Editing a minibinder against the bacterial quinol monooxygenase YgiN

The target is YgiN: MGEVTLSGLLVCRSDEEVAAVEAHLRAHIELTRAEPGCLSFDVVRTEDPWVWRVDERFDGPAAFAAHQQRVAAGEWGAATKTVERRYSVRGL

The starting binder is: SEEEKKEILKKAKEEGLKFINTQEIEVDGKEYEVYMFRDKNGKLVLFQRSASEEVFAKIIKYLMQ

The predicted pose of the binder on its target:
């Protein structure tokens, strides 16, 4: 009966990757926050201009899995496909 | 890598997580290591590095079936 959380980093290695994140992040956040079962979704730039901190909360594994499927099929995933993800998931 | 594994195991120990195993998952001809733990409440915790969103989604789908 517990929440599923994801935390981690988006790590860019070029200005091109930073530009891709900046161009698509707002829409990604808006779409994710509108998903059923999304309790919170935050992506915030760190002190390193190439790195964002990601914190996500979903009300259960089903909502988390649905989110993953939407992202993989969408423009955020395509536009940022080369950006390294260092993710940890808890509550599954 | 062994360096990444040591870092992940250190972080998990600091959180009080109990190690289960390392899952090796192949996606599009590449292997990805997923480090699996349980927290004190018996819930699963996974750590992974260097996967694209598409690959990450496939890893999650595999682990949840």
């Amino acid at each position: 009966m517990g929440e599923v959380t994801l935390s981690g980093l988006l790590v860019c290695r070029s200005d091109e990757e930073v530009a891709a994140v900046e161009a698509h992040l707002r829409a990604h956040i808006e779409l994710t926050r509108a998903e059923p079962g999304c309790l919170s979704f935050d992506v915030v730039r760190t002190e390193d201009p190439w790195v964002w901190r990601v914190d996500e909360r979903f009300d259960g594994p089903a909502a988390f899995a649905a989110h993953q499927q939407r992202v993989a099929a969408g423009e955020w995933g395509a536009a940022t496909k080369t950006v390294e993800r260092r993710y940890s998931v808890r509550g599954l | 890598s062994e360096e990444e594994k040591k870092e992940i195991l250190k972080k998990a120990k600091e959180e009080g997580l109990k190690f289960i195993n390392t899952q090796e998952i192949e996606v599009d001809g590449k292997e990805y290591e997923v480090y699996m733990f349980r927290d004190k409440n018996g819930k699963l915790v996974l750590f992974q590095r260097s996967a694209s969103e598409e690959v990450f989604a496939k890893i999650i789908k595999y682990l949840m079936q």

All structures and effects on binding described here come from computation, not from experiment.

1. Glu53Asn is predicted to bind far worse than the starting design, which serves as the first reference. Glu53, in the binder's second helix, forms a salt bridge with target Arg85, hydrogen-bonds to target Tyr87 and rests against the target's Val71, Trp76 and Gly77. The shorter, neutral asparagine keeps only a contact with Arg85, and binder Ala57 loses target Gln68. This site probably needs both the reach and the charge of glutamate.

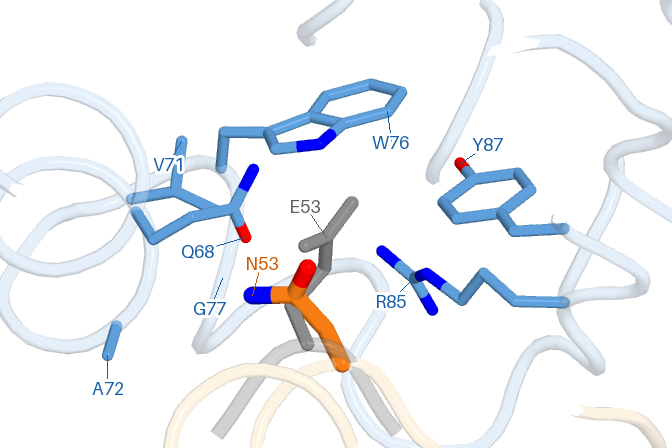
Glu53Asn near target Trp76, Arg85 and Tyr87, with the old side chain gray, the new one orange and target residues blue. Here and below, any dashes link polar atoms that lie close in one sampled model; the discussion ignores those that don't recur across predictions.

2. Leu44Met and Gln48Glu together are predicted to destabilize the complex severely. Both positions lie in the binder's third strand, where Leu44 makes backbone hydrogen bonds with target Gly91 and Leu92, and Gln48 with target Tyr87. The candidate cannot be placed reliably on the target, so its contacts are unknown. A charge within the paired strands could be costly, but neither edit can be blamed alone.

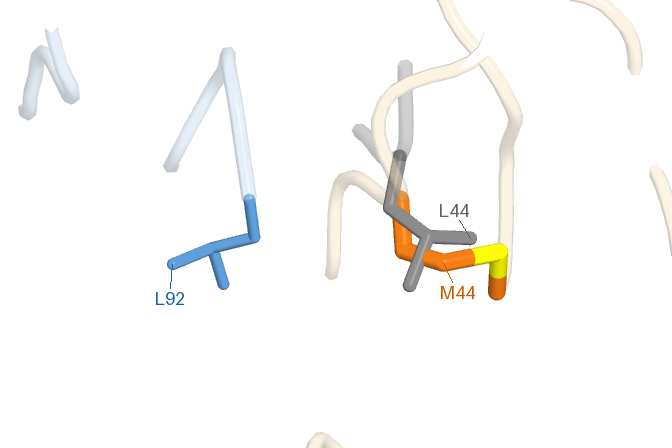
Leu44Met beside target Leu92, with the candidate laid onto the reference's pose.

3. With Phe47Met and Ser50Met, predicted affinity increases, and this candidate becomes the reference. In the third strand, Met47 touches target Ser88 as phenylalanine did. Met50 keeps serine's backbone pairing with target Arg85 and adds packing against Arg85 and target Tyr87. Binder Ala51 gains a backbone hydrogen bond to Arg85, while binder Leu44 loses its bond to target Gly91 and its packing with target Leu92. The longer nonpolar side chain at position 50 is a plausible source of the gain, though the two edits are not separated.

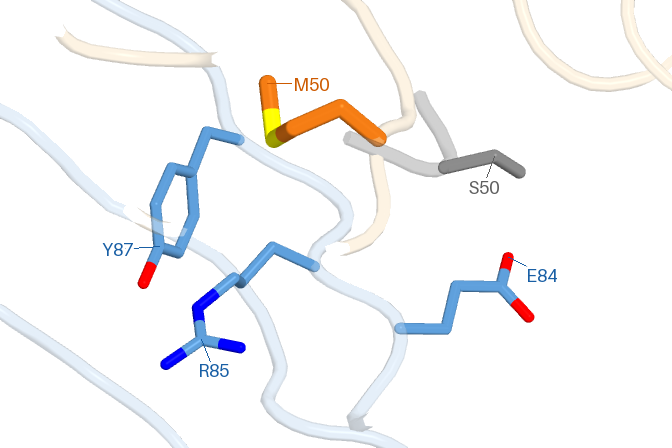
Ser50Met with target Glu84, Arg85 and Tyr87.

4. Arg49His leaves predicted affinity about the same and is not kept. Arg49, in the third strand, lies against target Arg86, bringing like charges close together. Histidine preserves the contact without that pairing. Removing a repulsion might be expected to help, so either it is mild here or arginine offers something in compensation.

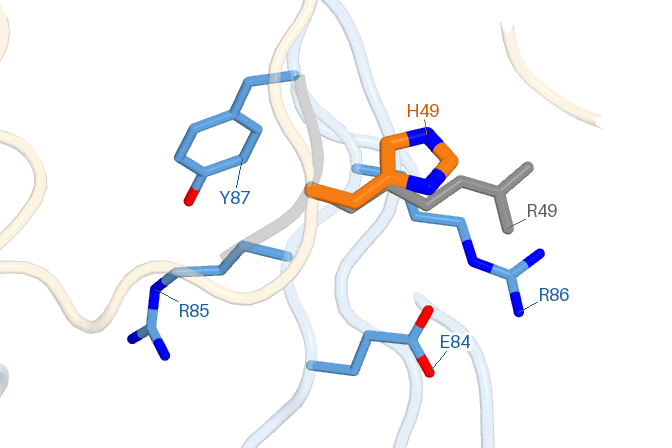
Arg49His with target Glu84, Arg85, Arg86 and Tyr87.

5. Met47Ile is predicted to weaken binding, so methionine stays. Either side chain meets target Ser88 from the third strand, and the differences appear elsewhere. Binder Leu44 regains its backbone bond to target Gly91 and binder Met50 reaches target Glu84, but binder Ala51 and Glu53 lose contacts with target Arg85 and Trp76, respectively. Isoleucine branches close to the backbone and may shift how the strand sits.

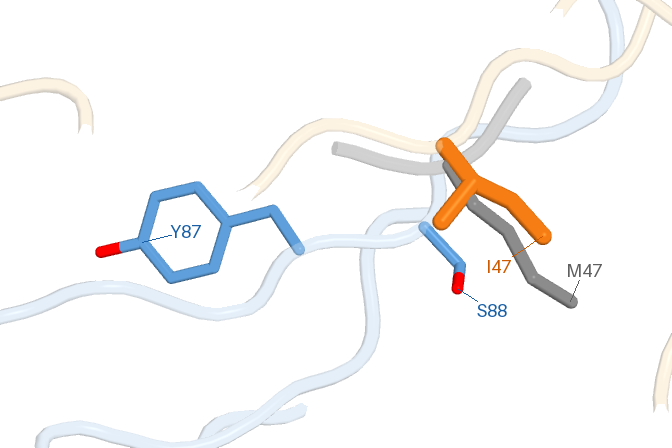
Met47Ile beside target Tyr87 and Ser88.

6. Predicted affinity falls sharply with Met50Lys, and the edit is dropped. Lysine maintains the strand's backbone pairing with target Arg85 but loses methionine's packing against that residue and target Tyr87. The bond from binder Ala51 to Arg85 also goes, as does the contact of binder Phe56 with target Phe64. The two side chains are similar in length, so the likely problem is a positive charge beside an arginine.

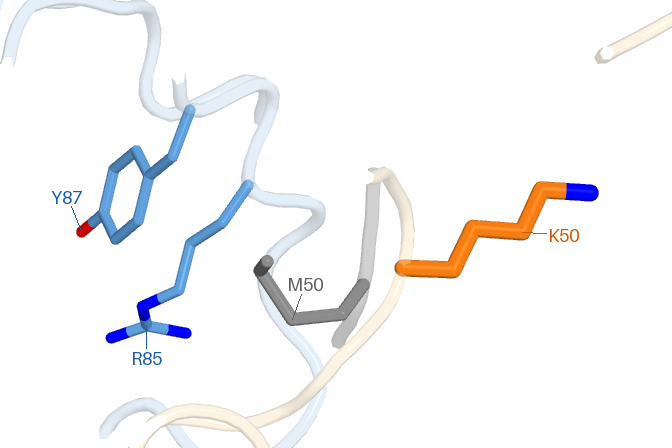
Met50Lys beside target Arg85 and Tyr87.

7. The candidate carrying Leu46Met and Lys61Met is predicted to bind worse, and the reference stands. In the third strand, Met46 retains leucine's backbone pairing and side-chain contact with target Val89. In the second helix, Lys61 only grazes target Gln69, and Met61 is similarly peripheral, near target Ala65 and Gln69. These contacts neither explain the loss nor show which edit causes it.

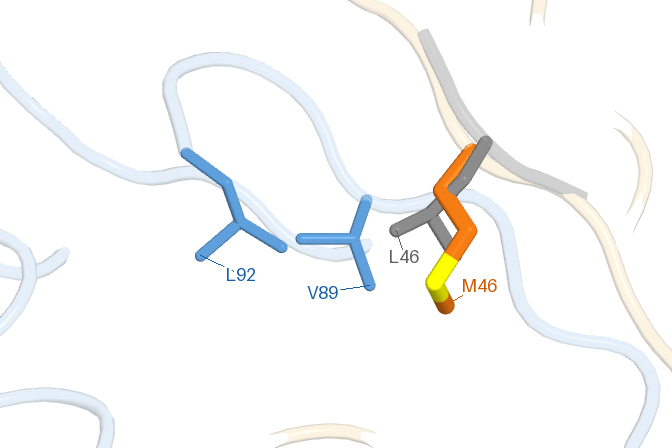
Leu46Met with target Val89 and Leu92.

8. Glu3Lys is predicted to stabilize the complex and is carried into a new reference. Position 3 lies in the binder's first helix, and neither residue makes lasting contact with the target. The only change at the interface is that binder Ser52 no longer rests on target Lys81, which does not explain a gain. The charge reversal might act through longer-range electrostatics or through the binder's own helix.

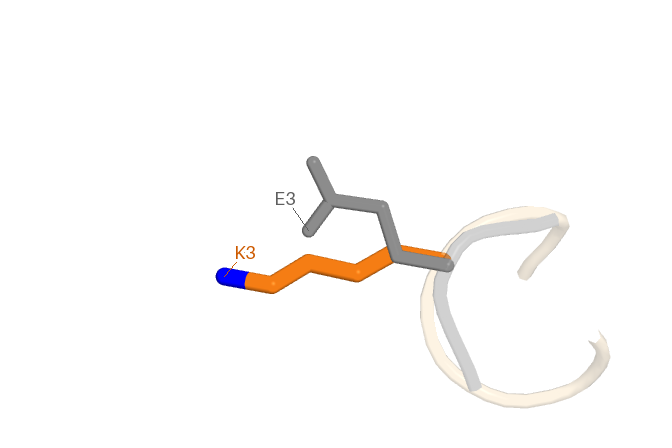
Glu3Lys, with no target residue close enough to be drawn.

9. Ser52Gly is predicted to weaken binding greatly and is rejected. Ser52, in the loop between the third strand and second helix, just brushes target Lys81. Glycine gains a backbone hydrogen bond with that residue, yet its binder neighbors lose theirs: Ala51 to target Arg85, and Glu53 to target Trp76. Glycine's flexibility may let the loop settle in a shape that serves those neighbors poorly.

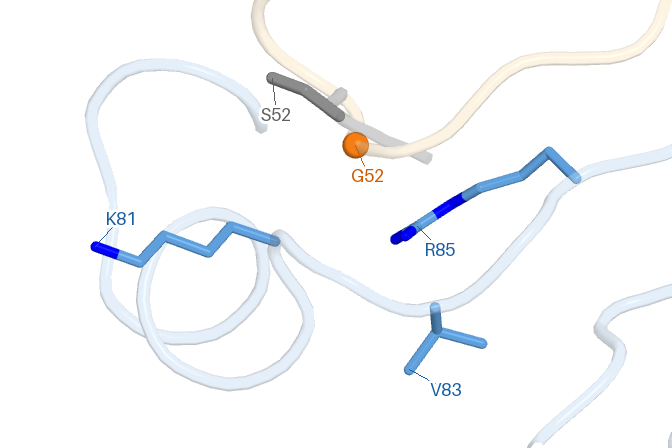
Ser52Gly with target Lys81, Val83 and Arg85.

10. With Phe56Ile and Ile60Val, predicted affinity decreases, and neither edit is kept. From the second helix, the Phe56 ring spans the target's Leu6, Phe64, Gln68, Tyr87 and Val89, whereas isoleucine reaches only Gln68 and Tyr87. Val60 keeps the contact with target Phe64 and adds target Ala65. Among several shifts elsewhere, binder Glu53 trades its hydrogen bond to target Tyr87 for one to Gln68. Smaller side chains probably underfill this largely hydrophobic patch, although each edit's share is unknown.

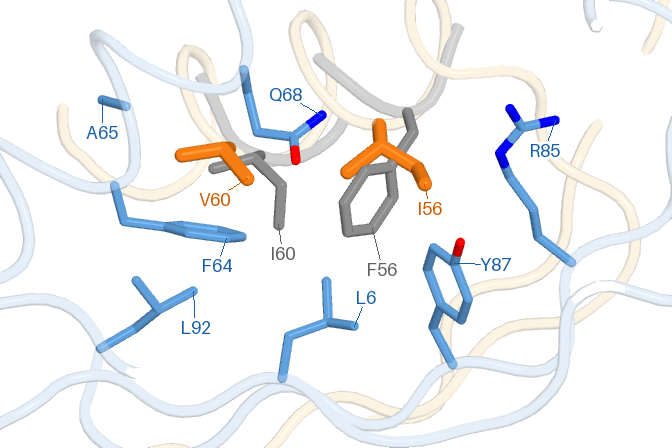
Phe56Ile and Ile60Val with target residues including Leu6, Phe64, Gln68 and Tyr87.

11. Ala51Lys is predicted to destabilize the complex greatly, leaving the reference unchanged. Ala51 sits in the binder's loop against target Thr82, and its backbone hydrogen-bonds to target Arg85. With lysine, no trustworthy bound arrangement emerges, so new contacts cannot be read. A long, positive side chain may be hard to fit so close to the target's Lys81 and Arg85.

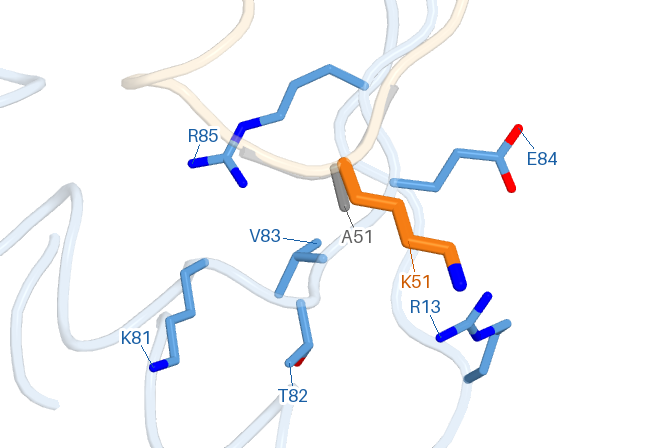
Ala51Lys with target Arg13 and the stretch from Lys81 to Arg85.

12. Predicted affinity falls steeply with Glu54Ser, so glutamate remains. At this second-helix position, both residues make only glancing contact with target Ala72, and the contacts do not account for the result. Glutamate favors a helix more than serine does, and its charge may complement the target's basic residues from a distance, but both ideas are conjecture.

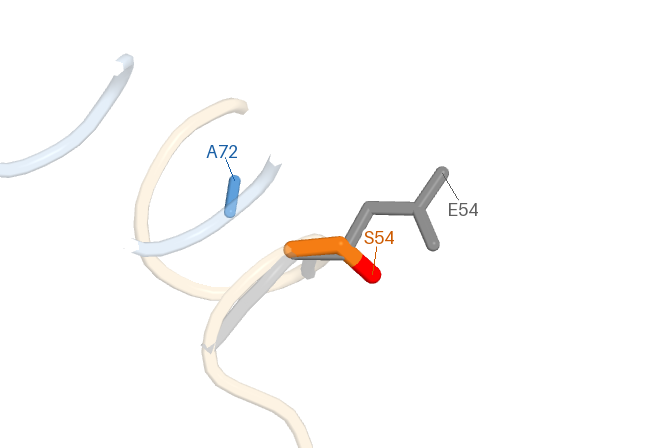
Glu54Ser beside target Ala72.

13. Gln48Met is predicted to strengthen binding greatly, and this candidate becomes the reference. The third strand's backbone pairing with target Tyr87 is unchanged. Binder Ser52 regains contact with target Lys81, while binder Leu46 loses its packing against target Val89. These small shifts do not explain so large a gain. Because strand side chains alternate, position 48 should share a face with Met50, where a nonpolar residue may be easier to bury than an amide. That would also fit candidate 2, which has glutamate here alongside another edit.

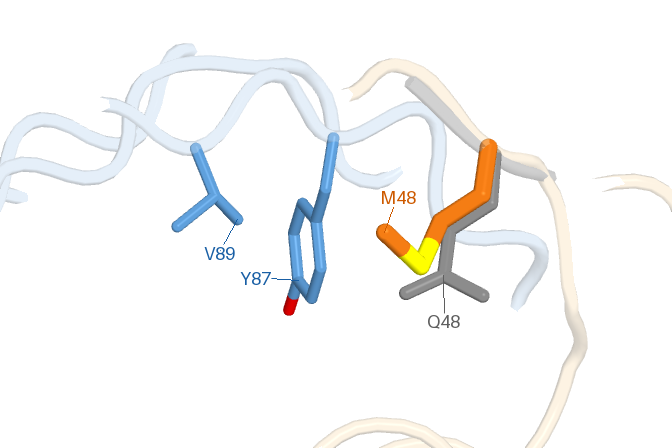
Gln48Met with target Tyr87 and Val89.

14. Ala51Ser is predicted to bind about as well as the reference, which keeps alanine. Serine preserves the loop's contact with target Thr82 and its backbone bond to target Arg85, though binder Met50 no longer lies against Arg85. The hydroxyl finds no new partner on the target. Taken with Ala51Lys, this suggests that the position suits small, uncharged residues.

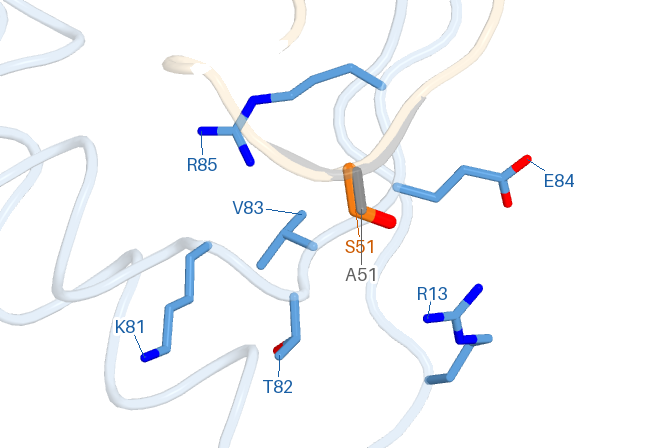
Ala51Ser with target residues including Thr82 and Arg85.

15. With Glu53Gly, predicted affinity decreases sharply, and the edit is discarded. Removing this helix side chain eliminates the salt bridge to target Arg85, the hydrogen bonds to target Trp76 and Tyr87, and the packing with target Val71 and Gly77. Glycine merely skims target Ala72 and Arg85. Binder Glu54 settles against Ala72, but binder Met50 loses Tyr87. As with asparagine, the loss of glutamate's polar network is the likely cause.

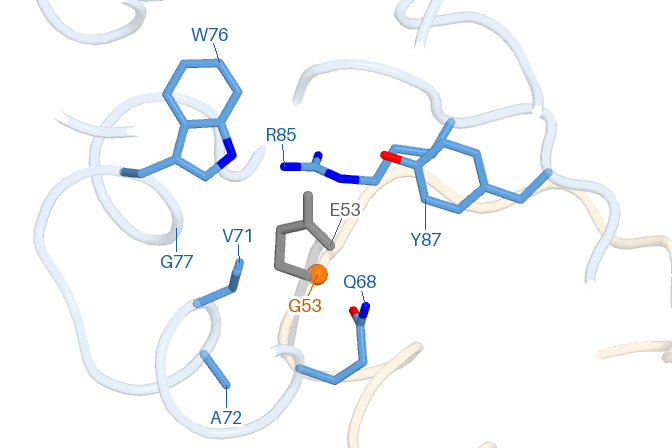
Glu53Gly with target residues including Val71, Trp76, Arg85 and Tyr87.

16. Ile60Met makes little difference to predicted affinity and is not adopted. Ile60 rests on target Phe64 from the second helix, while methionine makes only faint contact with target Phe64, Val89 and Leu92. Binder Glu53 loses target Trp76 and Gly77, and binder Met64 loses target Ala65. These losses carry no clear penalty, a reminder that contacts alone are an imperfect guide.

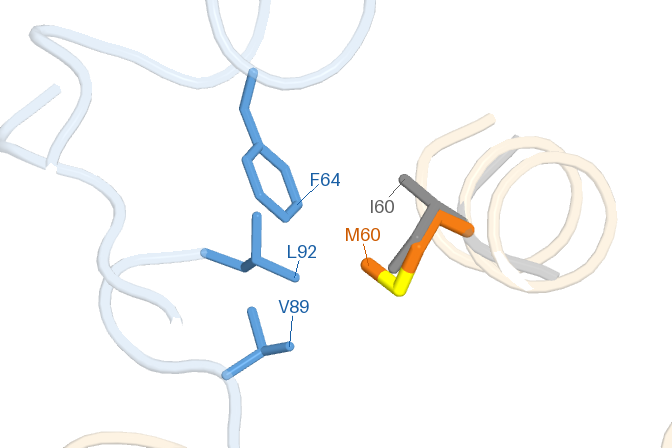
Ile60Met with target Phe64, Val89 and Leu92.

17. Predicted binding is essentially unchanged by Leu46Ile, so leucine stays. In the current reference, this third-strand residue engages target Val89 through backbone hydrogen bonding, and isoleucine does the same. A swap between nonpolar side chains of equal size apparently disturbs little here.

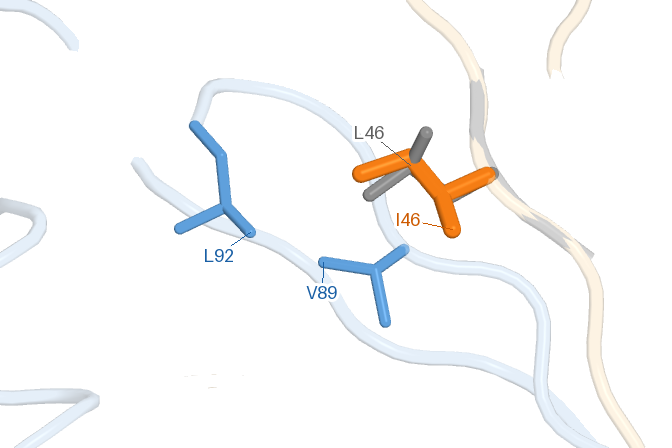
Leu46Ile beside target Val89 and Leu92.

18. Leu46Glu is predicted to weaken binding, and the reference is retained. The backbone pairing with target Val89 survives, and binder Leu63 gains contact with target Leu92, but binder Glu53 loses its hydrogen bond to target Tyr87. A carboxylate is probably costly in these nonpolar surroundings. Polarity may not be all that matters, since candidate 7, with methionine here and a second edit, is also predicted to bind worse.

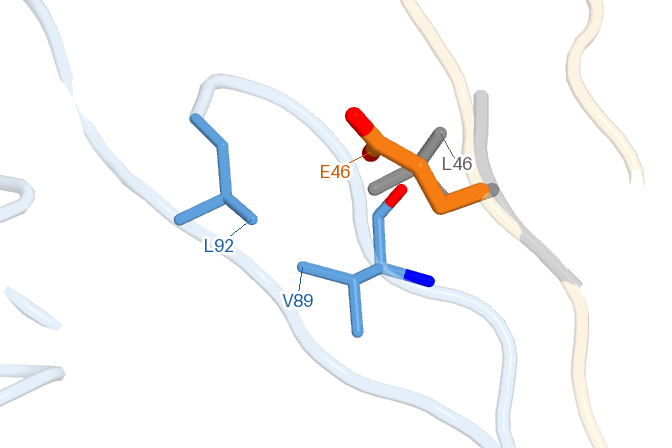
Leu46Glu beside target Val89 and Leu92.

The best design overall is candidate 13, which carries Glu3Lys, Phe47Met, Gln48Met and Ser50Met. It is predicted to bind far better than the starting design, and its interface is modelled with confidence.

Its sequence is: SEKEKKEILKKAKEEGLKFINTQEIEVDGKEYEVYMFRDKNGKLVLMMRMASEEVFAKIIKYLMQ

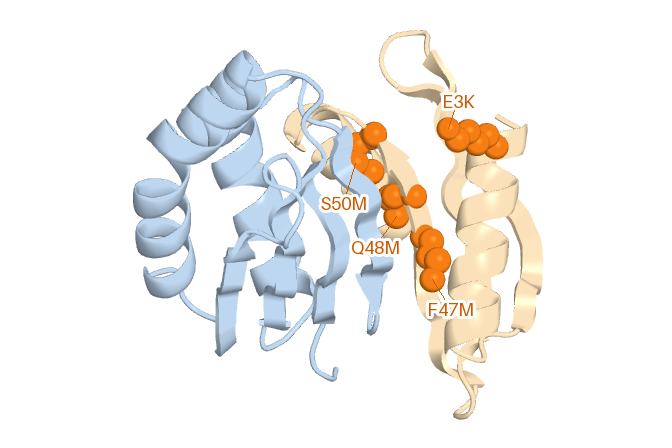
The whole final complex, with the target pale blue, the binder pale orange and the side chains that differ from the start as orange spheres.

Against YgiN, the predictions favor a binder that pairs a strand with the target's and lays a helix alongside. The backbones of binder positions 46, 48 and 50 bond to target Val89, Tyr87 and Arg85, and their side chains do best when nonpolar: leucine or isoleucine at 46, and methionine at 48 and 50. Met48 gives the largest gain traceable to a single edit. On the strand's other face, methionine is preferred to isoleucine at 47, while 49 accepts arginine or histidine.

In the binder's second helix, the predictions favor Glu53 for its salt bridge to target Arg85 and its hydrogen bonds to target Trp76 and Tyr87. They also favor hydrophobic bulk near target Phe64, supplied by binder Phe56 with isoleucine or methionine at 60. The connecting loop does best with alanine or serine at 51 and serine rather than glycine at 52. Binder Lys3 and Glu54 are preferred for reasons the contacts leave open. Binder Glu15 forms a salt bridge with target Arg90, and binder Met64 meets target Pro61, Ala65 and Leu92, but no candidate tests either.

The predictions argue against shortening the binder's Glu53 or Glu54, shrinking its positions 56 and 60 together, placing glutamate at 46, or putting lysine at 50 or 51 beside the target's Arg85.